The starting design is a nanobody of 125 residues, modelled against a CopY family transcriptional regulator from Streptomycetaceae. Every structure and outcome here comes from computation rather than experiment.

Target sequence: MADTDNERRPSGELEASVLAALWAAGAPQTAAQIRTSIPQPLARTTVATLLARLYEKGAIDRSPAGRGFAYHPVEDAHGLTARRMHRELDQDADRGLVLARFVEGLNSQDEAELRRLLEDDTL

Starting nanobody: QVQLVETGGGLVQAGGSLRLSCAASGRTSGILDMAWFRQAPGTEREFVALIDGGGITVYADSVKGRFVISRDNDKNMAYLQMNSLKSEDTAIYYCGADDGSLDDDGPLASLFNYWGQGTQVTVSS

Predicted complex (target, then binder):
Amino acid sequence: MADTDNERRPSGELEASVLAALWAAGAPQTAAQIRTSIPQPLARTTVATLLARLYEKGAIDRSPAGRGFAYHPVEDAHGLTARRMHRELDQDADRGLVLARFVEGLNSQDEAELRRLLEDDTL
Amino acid sequence: QVQLVETGGGLVQAGGSLRLSCAASGRTSGILDMAWFRQAPGTEREFVALIDGGGITVYADSVKGRFVISRDNDKNMAYLQMNSLKSEDTAIYYCGADDGSLDDDGPLASLFNYWGQGTQVTVSS
């Protein structure tokens, strides 16, 4: 990454970088892990400040990790469930078979809704 | 090891401006980040602005565009220029500093190991 130590940056740009790093990680991250993974050379307290602001806005959540926290992007309860479903699919070597069995188990209402979502131009 | 003293608070009309100063003394060569927090009666201390040693700044959304944090490392000073003040800005303002000696994660305020005693800002309508 290019060295930008003389460049002033709006805080929204830095928050976006932190949030992007959290999404890219795909797993909860501590402040120290985020600090090492972002391209900007930010101080420990600067990264902690950005994480705190994102948490207060509701954009990220946290859980205990050692003496501090590990952070992750906020997903609603449905998003958390969807992520868990993706993990189960990713863990099975026969993804196609799992999908087939899942579809076989759908009731008529769920099948119609899934078909609507897959054919809808808002996806 | 480091002492912080805030000055510049006072009474000001809404729409007005104030400039807060934070003078650091003692072993100031180790200071990395300086920040301003504020606390209104009956509330928790809230983050206002931060400036690191390289000049990177971070602002709370409630003050962005109105407040400007700056520092003068030669004079061991941090400043908070507060413009377009609102009654909601009424609070005791605290200067905090981090010298890199704390290695705990936790609430943001706990990451700063030096604090001043605060200066009152009162914004009247």

Residues are numbered sequentially along each chain, not by an antibody scheme. The nanobody sits across the target helix that runs through Arg44 to Arg53. Binder Asp33, in CDR1, hydrogen-bonds to target Thr45, while CDR2 and CDR3 lay hydrophobic side chains around that threonine and target Thr46 and Thr49. Binder Asp61, Asp98 and Asp104 form salt bridges with target Arg53, Arg44 and Arg67, respectively. Each mutant is compared with the baseline, the best design up to that point.

## Position 112

What happens when F112N puts a small amide in place of a CDR3 ring? Predicted affinity is lower. Binder Phe112 rests against target Thr45, whereas the mutant cannot be placed on the target with any certainty. The ring probably helps hold the interface together, though there are no reliable new contacts to compare.

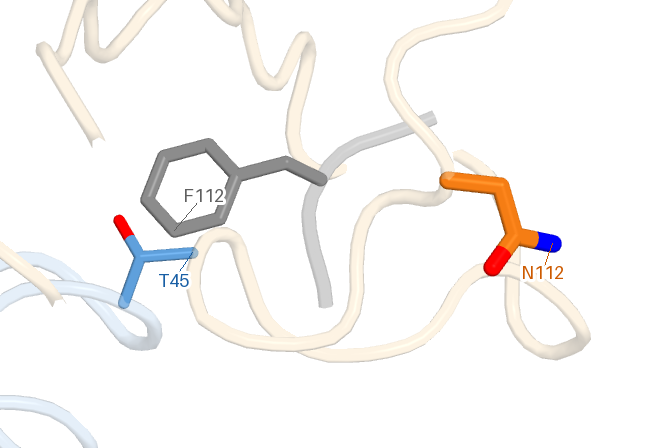
F112N beside target Thr45, with the mutant overlaid on the earlier pose, the old side chain gray, the new one orange and the target blue. Throughout, dashed lines are the polar contacts of just the one model drawn; the description keeps to bonds found in a majority of the models.

## Positions 59 and 104

How does Y59P + D104I fare? Predicted affinity is about the same. Binder position 59, in CDR2, bonds to target Arg53 through its backbone, and proline preserves that bond. In CDR3, Ile104 trades the Arg67 salt bridge for contact with target Ala31, Ala32 and Arg44. Gains and losses may cancel, and the baseline stays.

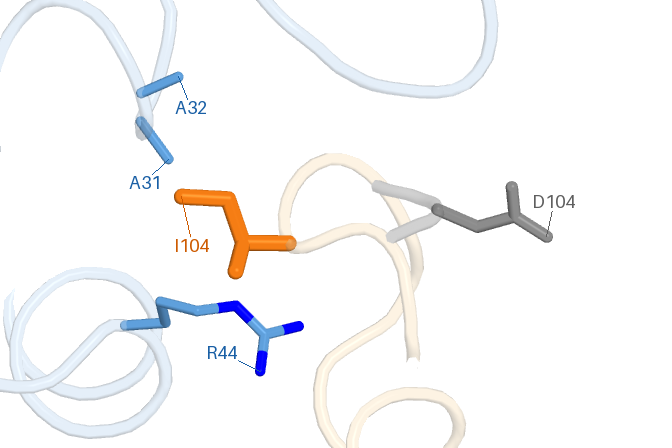
D104I near target Ala31, Ala32 and Arg44, with the old binder overlaid on the new pose.

## Positions 102 and 106

What does L102T + G106L do in CDR3? Predicted affinity increases. Binder Thr102 keeps the backbone bond to target Arg44 and adds a hydrogen bond from its hydroxyl. Leu106 lies against target Arg67, where glycine only grazed Gly68, and binder Asp105 now engages target Thr30 and the Ala32 backbone. Either replacement could be responsible, and both enter the baseline.

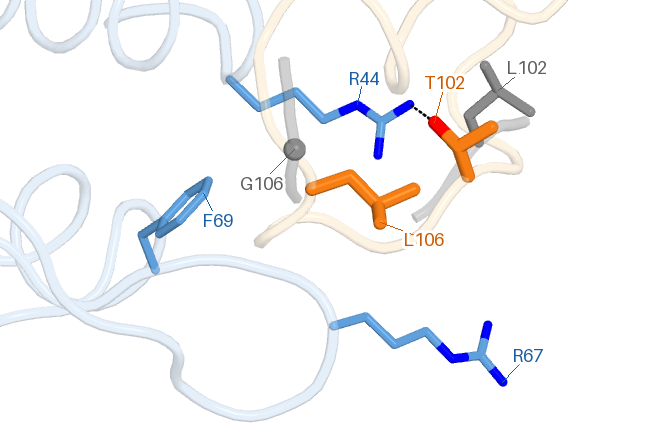
L102T + G106L with target Arg44, Arg67 and Phe69.

## Positions 102 and 103

And if that loop is trimmed by T102A + D103G? Predicted affinity decreases. Binder Ala102 has no hydroxyl to offer target Arg44. Gly103 gains a backbone bond to that arginine, which Asp103 hardly reached, but binder Pro107 leaves target Phe69. The missing hydroxyl or a floppier loop could explain the drop.

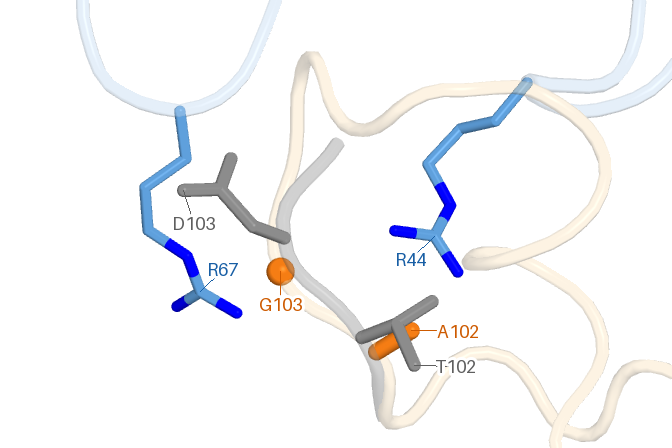
T102A + D103G near target Arg44 and Arg67.

## Positions 59 and 108

What comes of Y59R + L108F? This mutant's predicted affinity is lower. Binder Arg59 keeps the backbone bond to target Arg53, but brings a positive charge near it. In CDR3, Phe108 touches target Thr45 as well as leucine's partners Ala48 and Thr49, while binder Asp105 loses contact with target Thr30. Repulsion and crowding are both plausible causes.

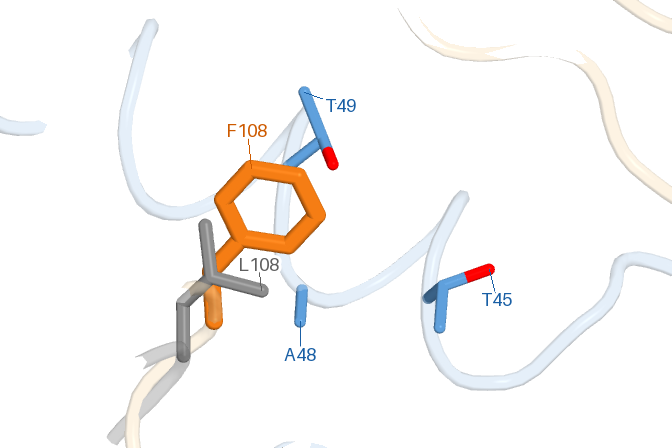
L108F against target Thr45, Ala48 and Thr49.

## Position 110

Does S110G matter? Predicted affinity is essentially unchanged. Neither serine nor glycine at this CDR3 position holds a lasting contact with the target. A hydrogen bond appears between binder Lys64 and target Ser11 without evident benefit, and the baseline keeps its serine.

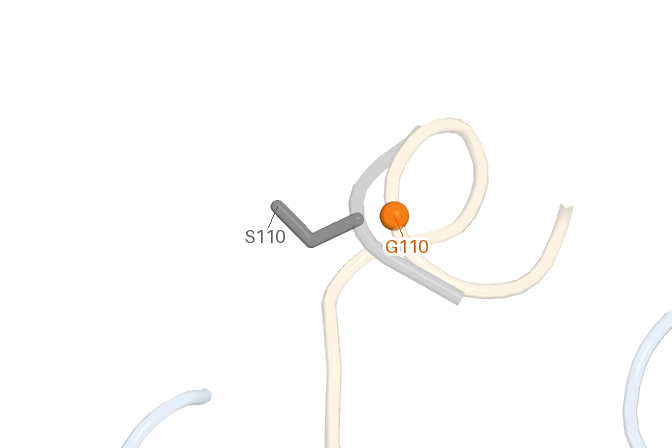
S110G, with no target residue near enough to draw.

## Position 58

What difference does the extra carbon of V58I make? Predicted affinity is higher. Binder Val58, in CDR2, touches target Thr49 and Leu50, and isoleucine extends to Thr46 as well. Nearby, binder Ile56 regains a contact with target Leu14. The longer side chain seems to fill this largely nonpolar patch better, and it is carried forward.

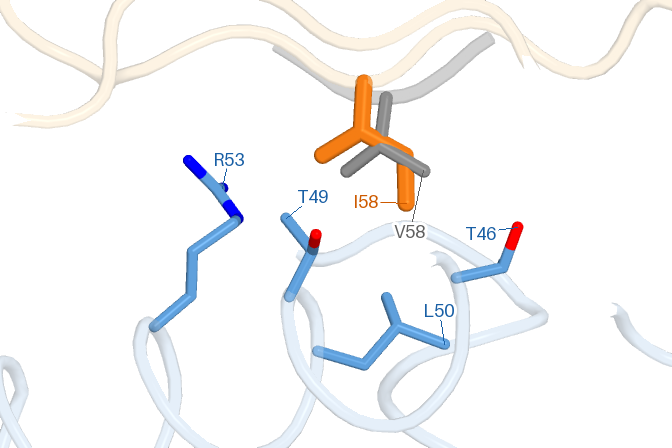
V58I among target Thr46, Thr49, Leu50 and Arg53.

## Positions 58, 59 and 104

Where does I58L + Y59F + D104E lead? Predicted affinity increases. Binder Leu58 adds target Ser11 to isoleucine's contacts, and Phe59 retains the backbone bond to Arg53. Binder Asp104, paired with target Arg44 in this baseline, gives way to a longer glutamate that pairs with Arg35 and lies along Ala32 and Arg44. Extra reach may help at either site, but the credit cannot be divided here. All three join the baseline.

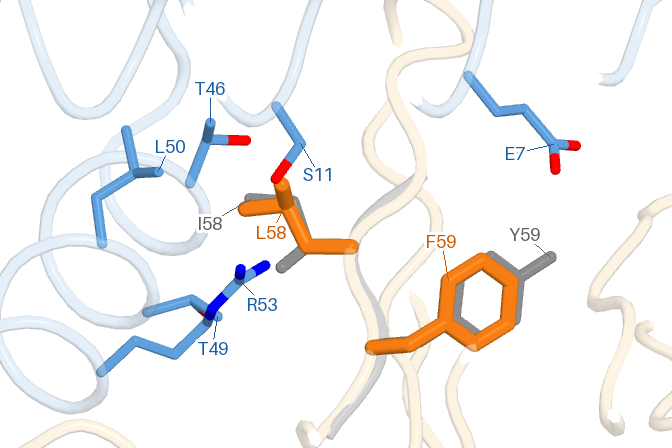
I58L + Y59F with target Glu7, Ser11, Thr46, Thr49, Leu50 and Arg53.

## Position 108

What is the effect of a charge introduced by L108E? Predicted affinity is far lower. Binder Leu108 covers target Ala48 and Thr49, but glutamate makes no stable contact. CDR2 loosens too, losing binder Leu50's contact with target Thr46 and Phe59's bond to target Arg53. A carboxylate is presumably costly to bury against these uncharged residues.

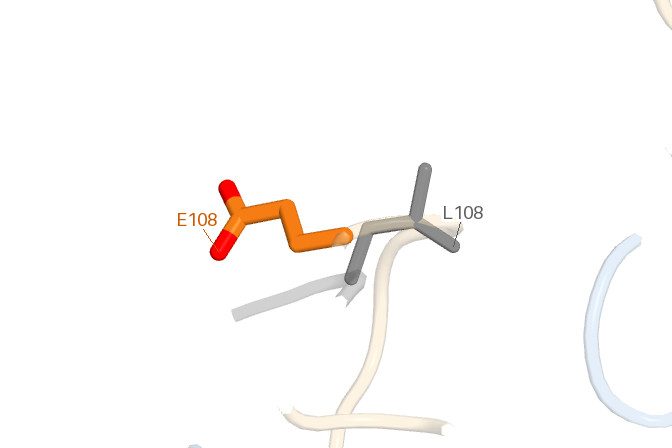
L108E, with the old binder overlaid on the new pose and no target residue near enough to draw.

## Position 56

How does CDR2 respond to I56Y? Predicted affinity decreases. Binder Tyr56 keeps isoleucine's contact with target Leu14, reaches Thr46 and hydrogen-bonds to the Arg9 backbone. Binder Asp61 also gains a salt bridge with target Lys57. These added contacts do not explain the decline.

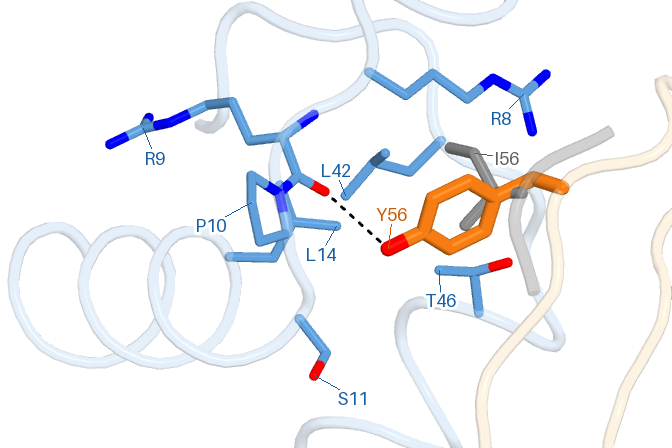
I56Y near target Arg9, Leu14 and Thr46.

## An acid at 58

What about L58E? Predicted affinity is lower. Binder Glu58 forms a salt bridge with target Arg53 and still touches Thr49 and Leu50, but gives up Ser11 and Thr46. The ion pair apparently fails to repay the lost packing and the cost of drawing a charge out of water.

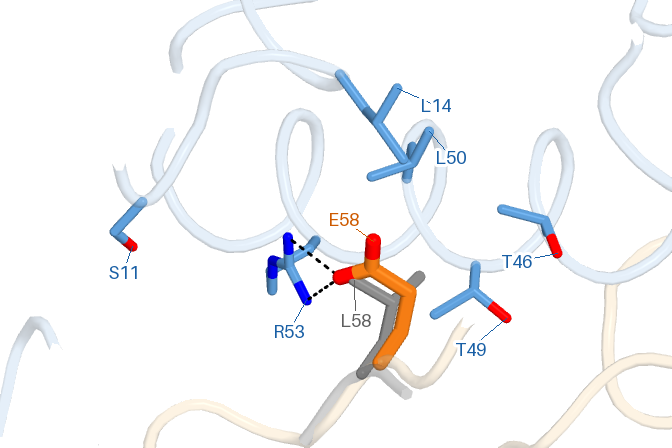
L58E with target Ser11, Thr46, Thr49, Leu50 and Arg53.

## Position 33

What follows when D33N turns the CDR1 acid into an amide? Predicted affinity decreases sharply. Binder Asn33 still hydrogen-bonds to target Thr45, though it no longer nestles against it. That small shift hardly accounts for the size of the drop. Perhaps a charged carboxylate accepts the threonine's hydrogen bond more strongly, or suits this arginine-rich surface better.

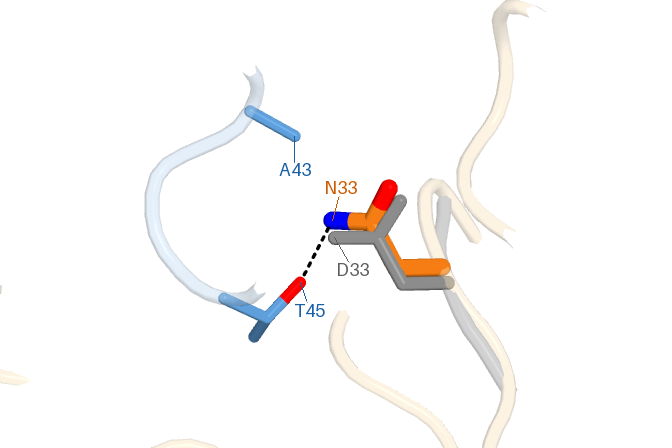
D33N beside target Ala43 and Thr45.

## Position 50

How does the bulk of L50W play out in CDR2? The mutant has much lower predicted affinity. Binder Trp50 touches target Thr45 and Thr46, as leucine does, and adds a hydrogen bond to Thr45. However, binder Asp52 loses target Ala43 and Thr46, and binder Leu111 loses target Arg44. The large ring probably pushes its neighbours off the helix.

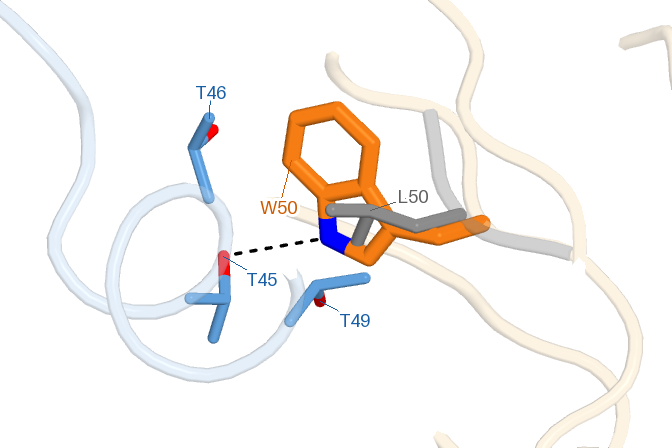
L50W against target Thr45, Thr46 and Thr49.

## Positions 56 and 101

What does I56V + S101D bring? Predicted affinity is lower. Binder Val56 only skims target Leu14, which isoleucine meets firmly. In CDR3, Asp101 stays as marginal to target Arg44 as serine was, forming no salt bridge. Lost reach at 56 is a likely cause, although the pair is not separated.

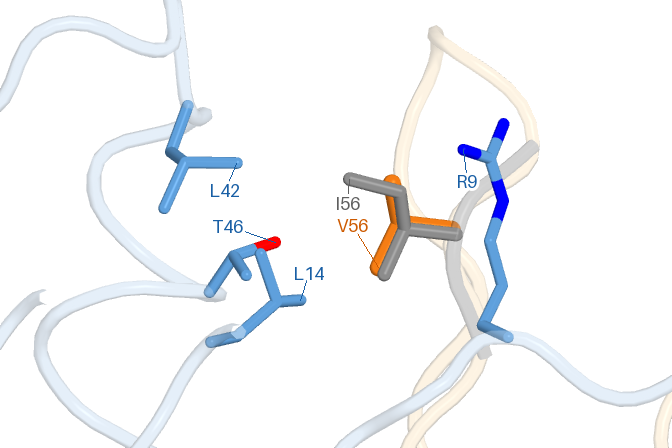
I56V near target Arg9, Leu14, Leu42 and Thr46.

## Positions 58 and 103

What is the result of L58Y + D103E? Predicted affinity decreases greatly. Binder Tyr58 keeps target Ser11, Thr49 and Leu50 but loses Thr46. Binder Glu103 makes a salt bridge with target Arg67, which aspartate scarcely approached. The flat ring may fit poorly where leucine sat, though the glutamate could share the blame.

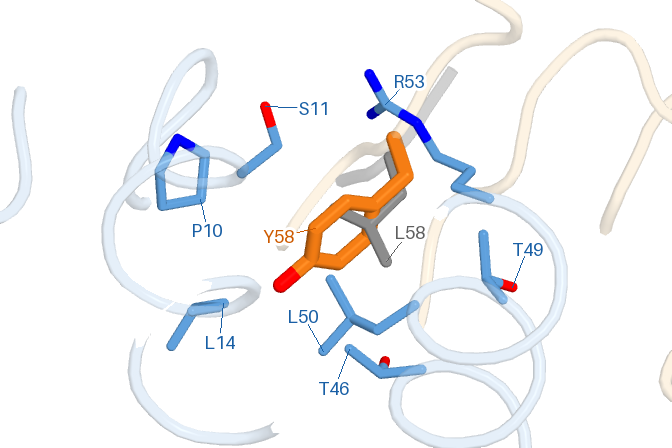
L58Y with target Ser11, Leu14, Thr46, Thr49, Leu50 and Arg53.

## Valine at 58

What happens if L58V restores the starting residue? Predicted affinity is lower. Binder Val58 holds target Thr49 and Leu50 but falls short of Ser11 and Thr46. This lone replacement shows that leucine itself is favored over valine. Reaching Thr46 may be the key, since isoleucine and leucine do so while valine, glutamate and tyrosine do not.

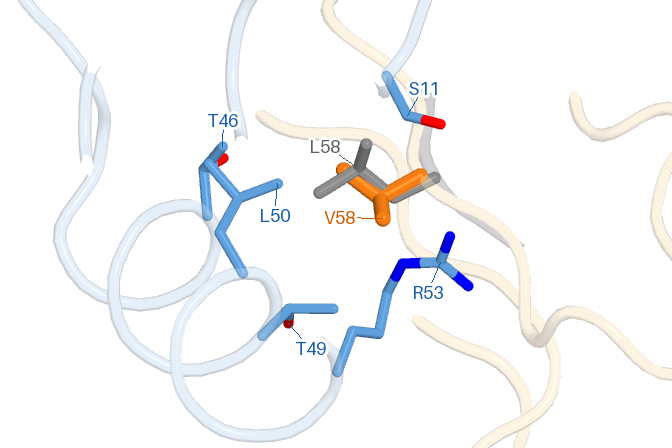
L58V among target Ser11, Thr46, Thr49, Leu50 and Arg53.

## Positions 59 and 102

How does F59W + T102D compare? Predicted affinity decreases. The backbone bonds from binder 59 to target Arg53 and from binder 102 to target Arg44 both survive. Asp102, however, loses threonine's side-chain hydrogen bond and forms no salt bridge in exchange. This echoes the alanine mutant, though tryptophan's bulk may also contribute.

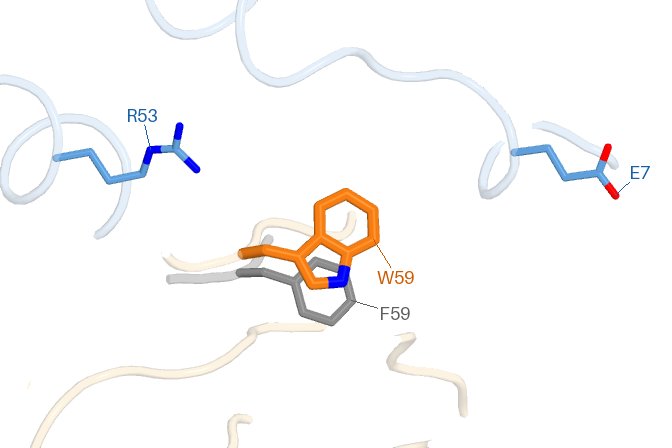
F59W near target Glu7 and Arg53.

## Positions 50 and 105

What does L50G + D105E do? Predicted affinity is far lower. Binder Gly50 has no side chain to lay against target Thr45 and Thr46. In CDR3, Glu105 hydrogen-bonds to target Thr30 but loses aspartate's bond to the Ala32 backbone. A cavity at 50 seems the likelier cause, although it is not tested alone.

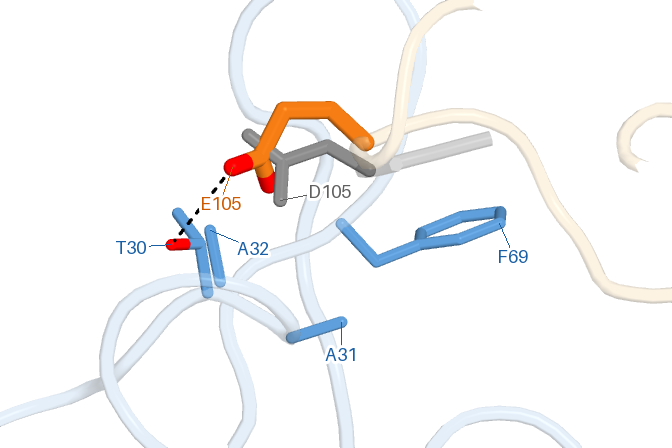
D105E near target Thr30, Ala31, Ala32 and Phe69.

## What this target wants

The best design carries V58L + Y59F + L102T + D104E + G106L. Its predicted affinity is far higher than the starting design's, with moderate confidence in the modelled interface.

Final nanobody: QVQLVETGGGLVQAGGSLRLSCAASGRTSGILDMAWFRQAPGTEREFVALIDGGGITLFADSVKGRFVISRDNDKNMAYLQMNSLKSEDTAIYYCGADDGSTDEDLPLASLFNYWGQGTQVTVSS

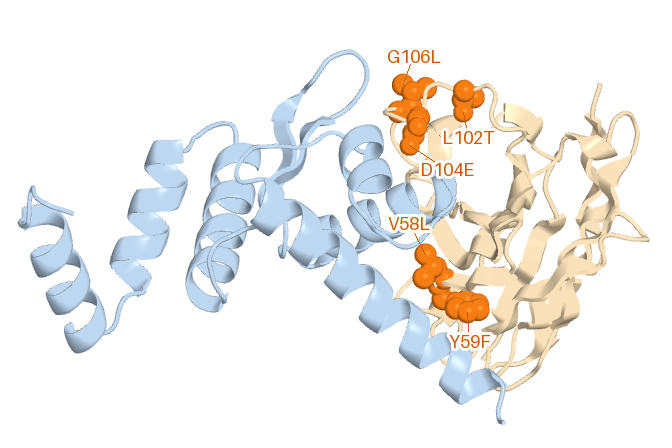
The whole final complex, with the target pale blue, the binder pale orange and the side chains that differ from the start as orange spheres.

The predictions favor a closely fitted cover over the target helix bearing Thr45, Thr46 and Thr49. On the binder, that means aspartate at 33, phenylalanine at 112 and leucines at 50, 58 and 108, with isoleucine at 56 to meet target Leu14. Binder position 59 bonds through its backbone with every residue tried, and 110 accepts serine or glycine.

At the arginine-rich edge, the favored CDR3 offers Thr102 to target Arg44, Glu104 to target Arg35 and Leu106 to target Arg67, though each arrived alongside other replacements.

The predictions argue against large rings at binder 50, 56 and 58, against shrinking the hydrophobic side chains, against acids at 58 or 108, and against neutralizing Asp33. A new salt bridge or hydrogen bond seems to be worth little here if it disturbs the fit along the helix.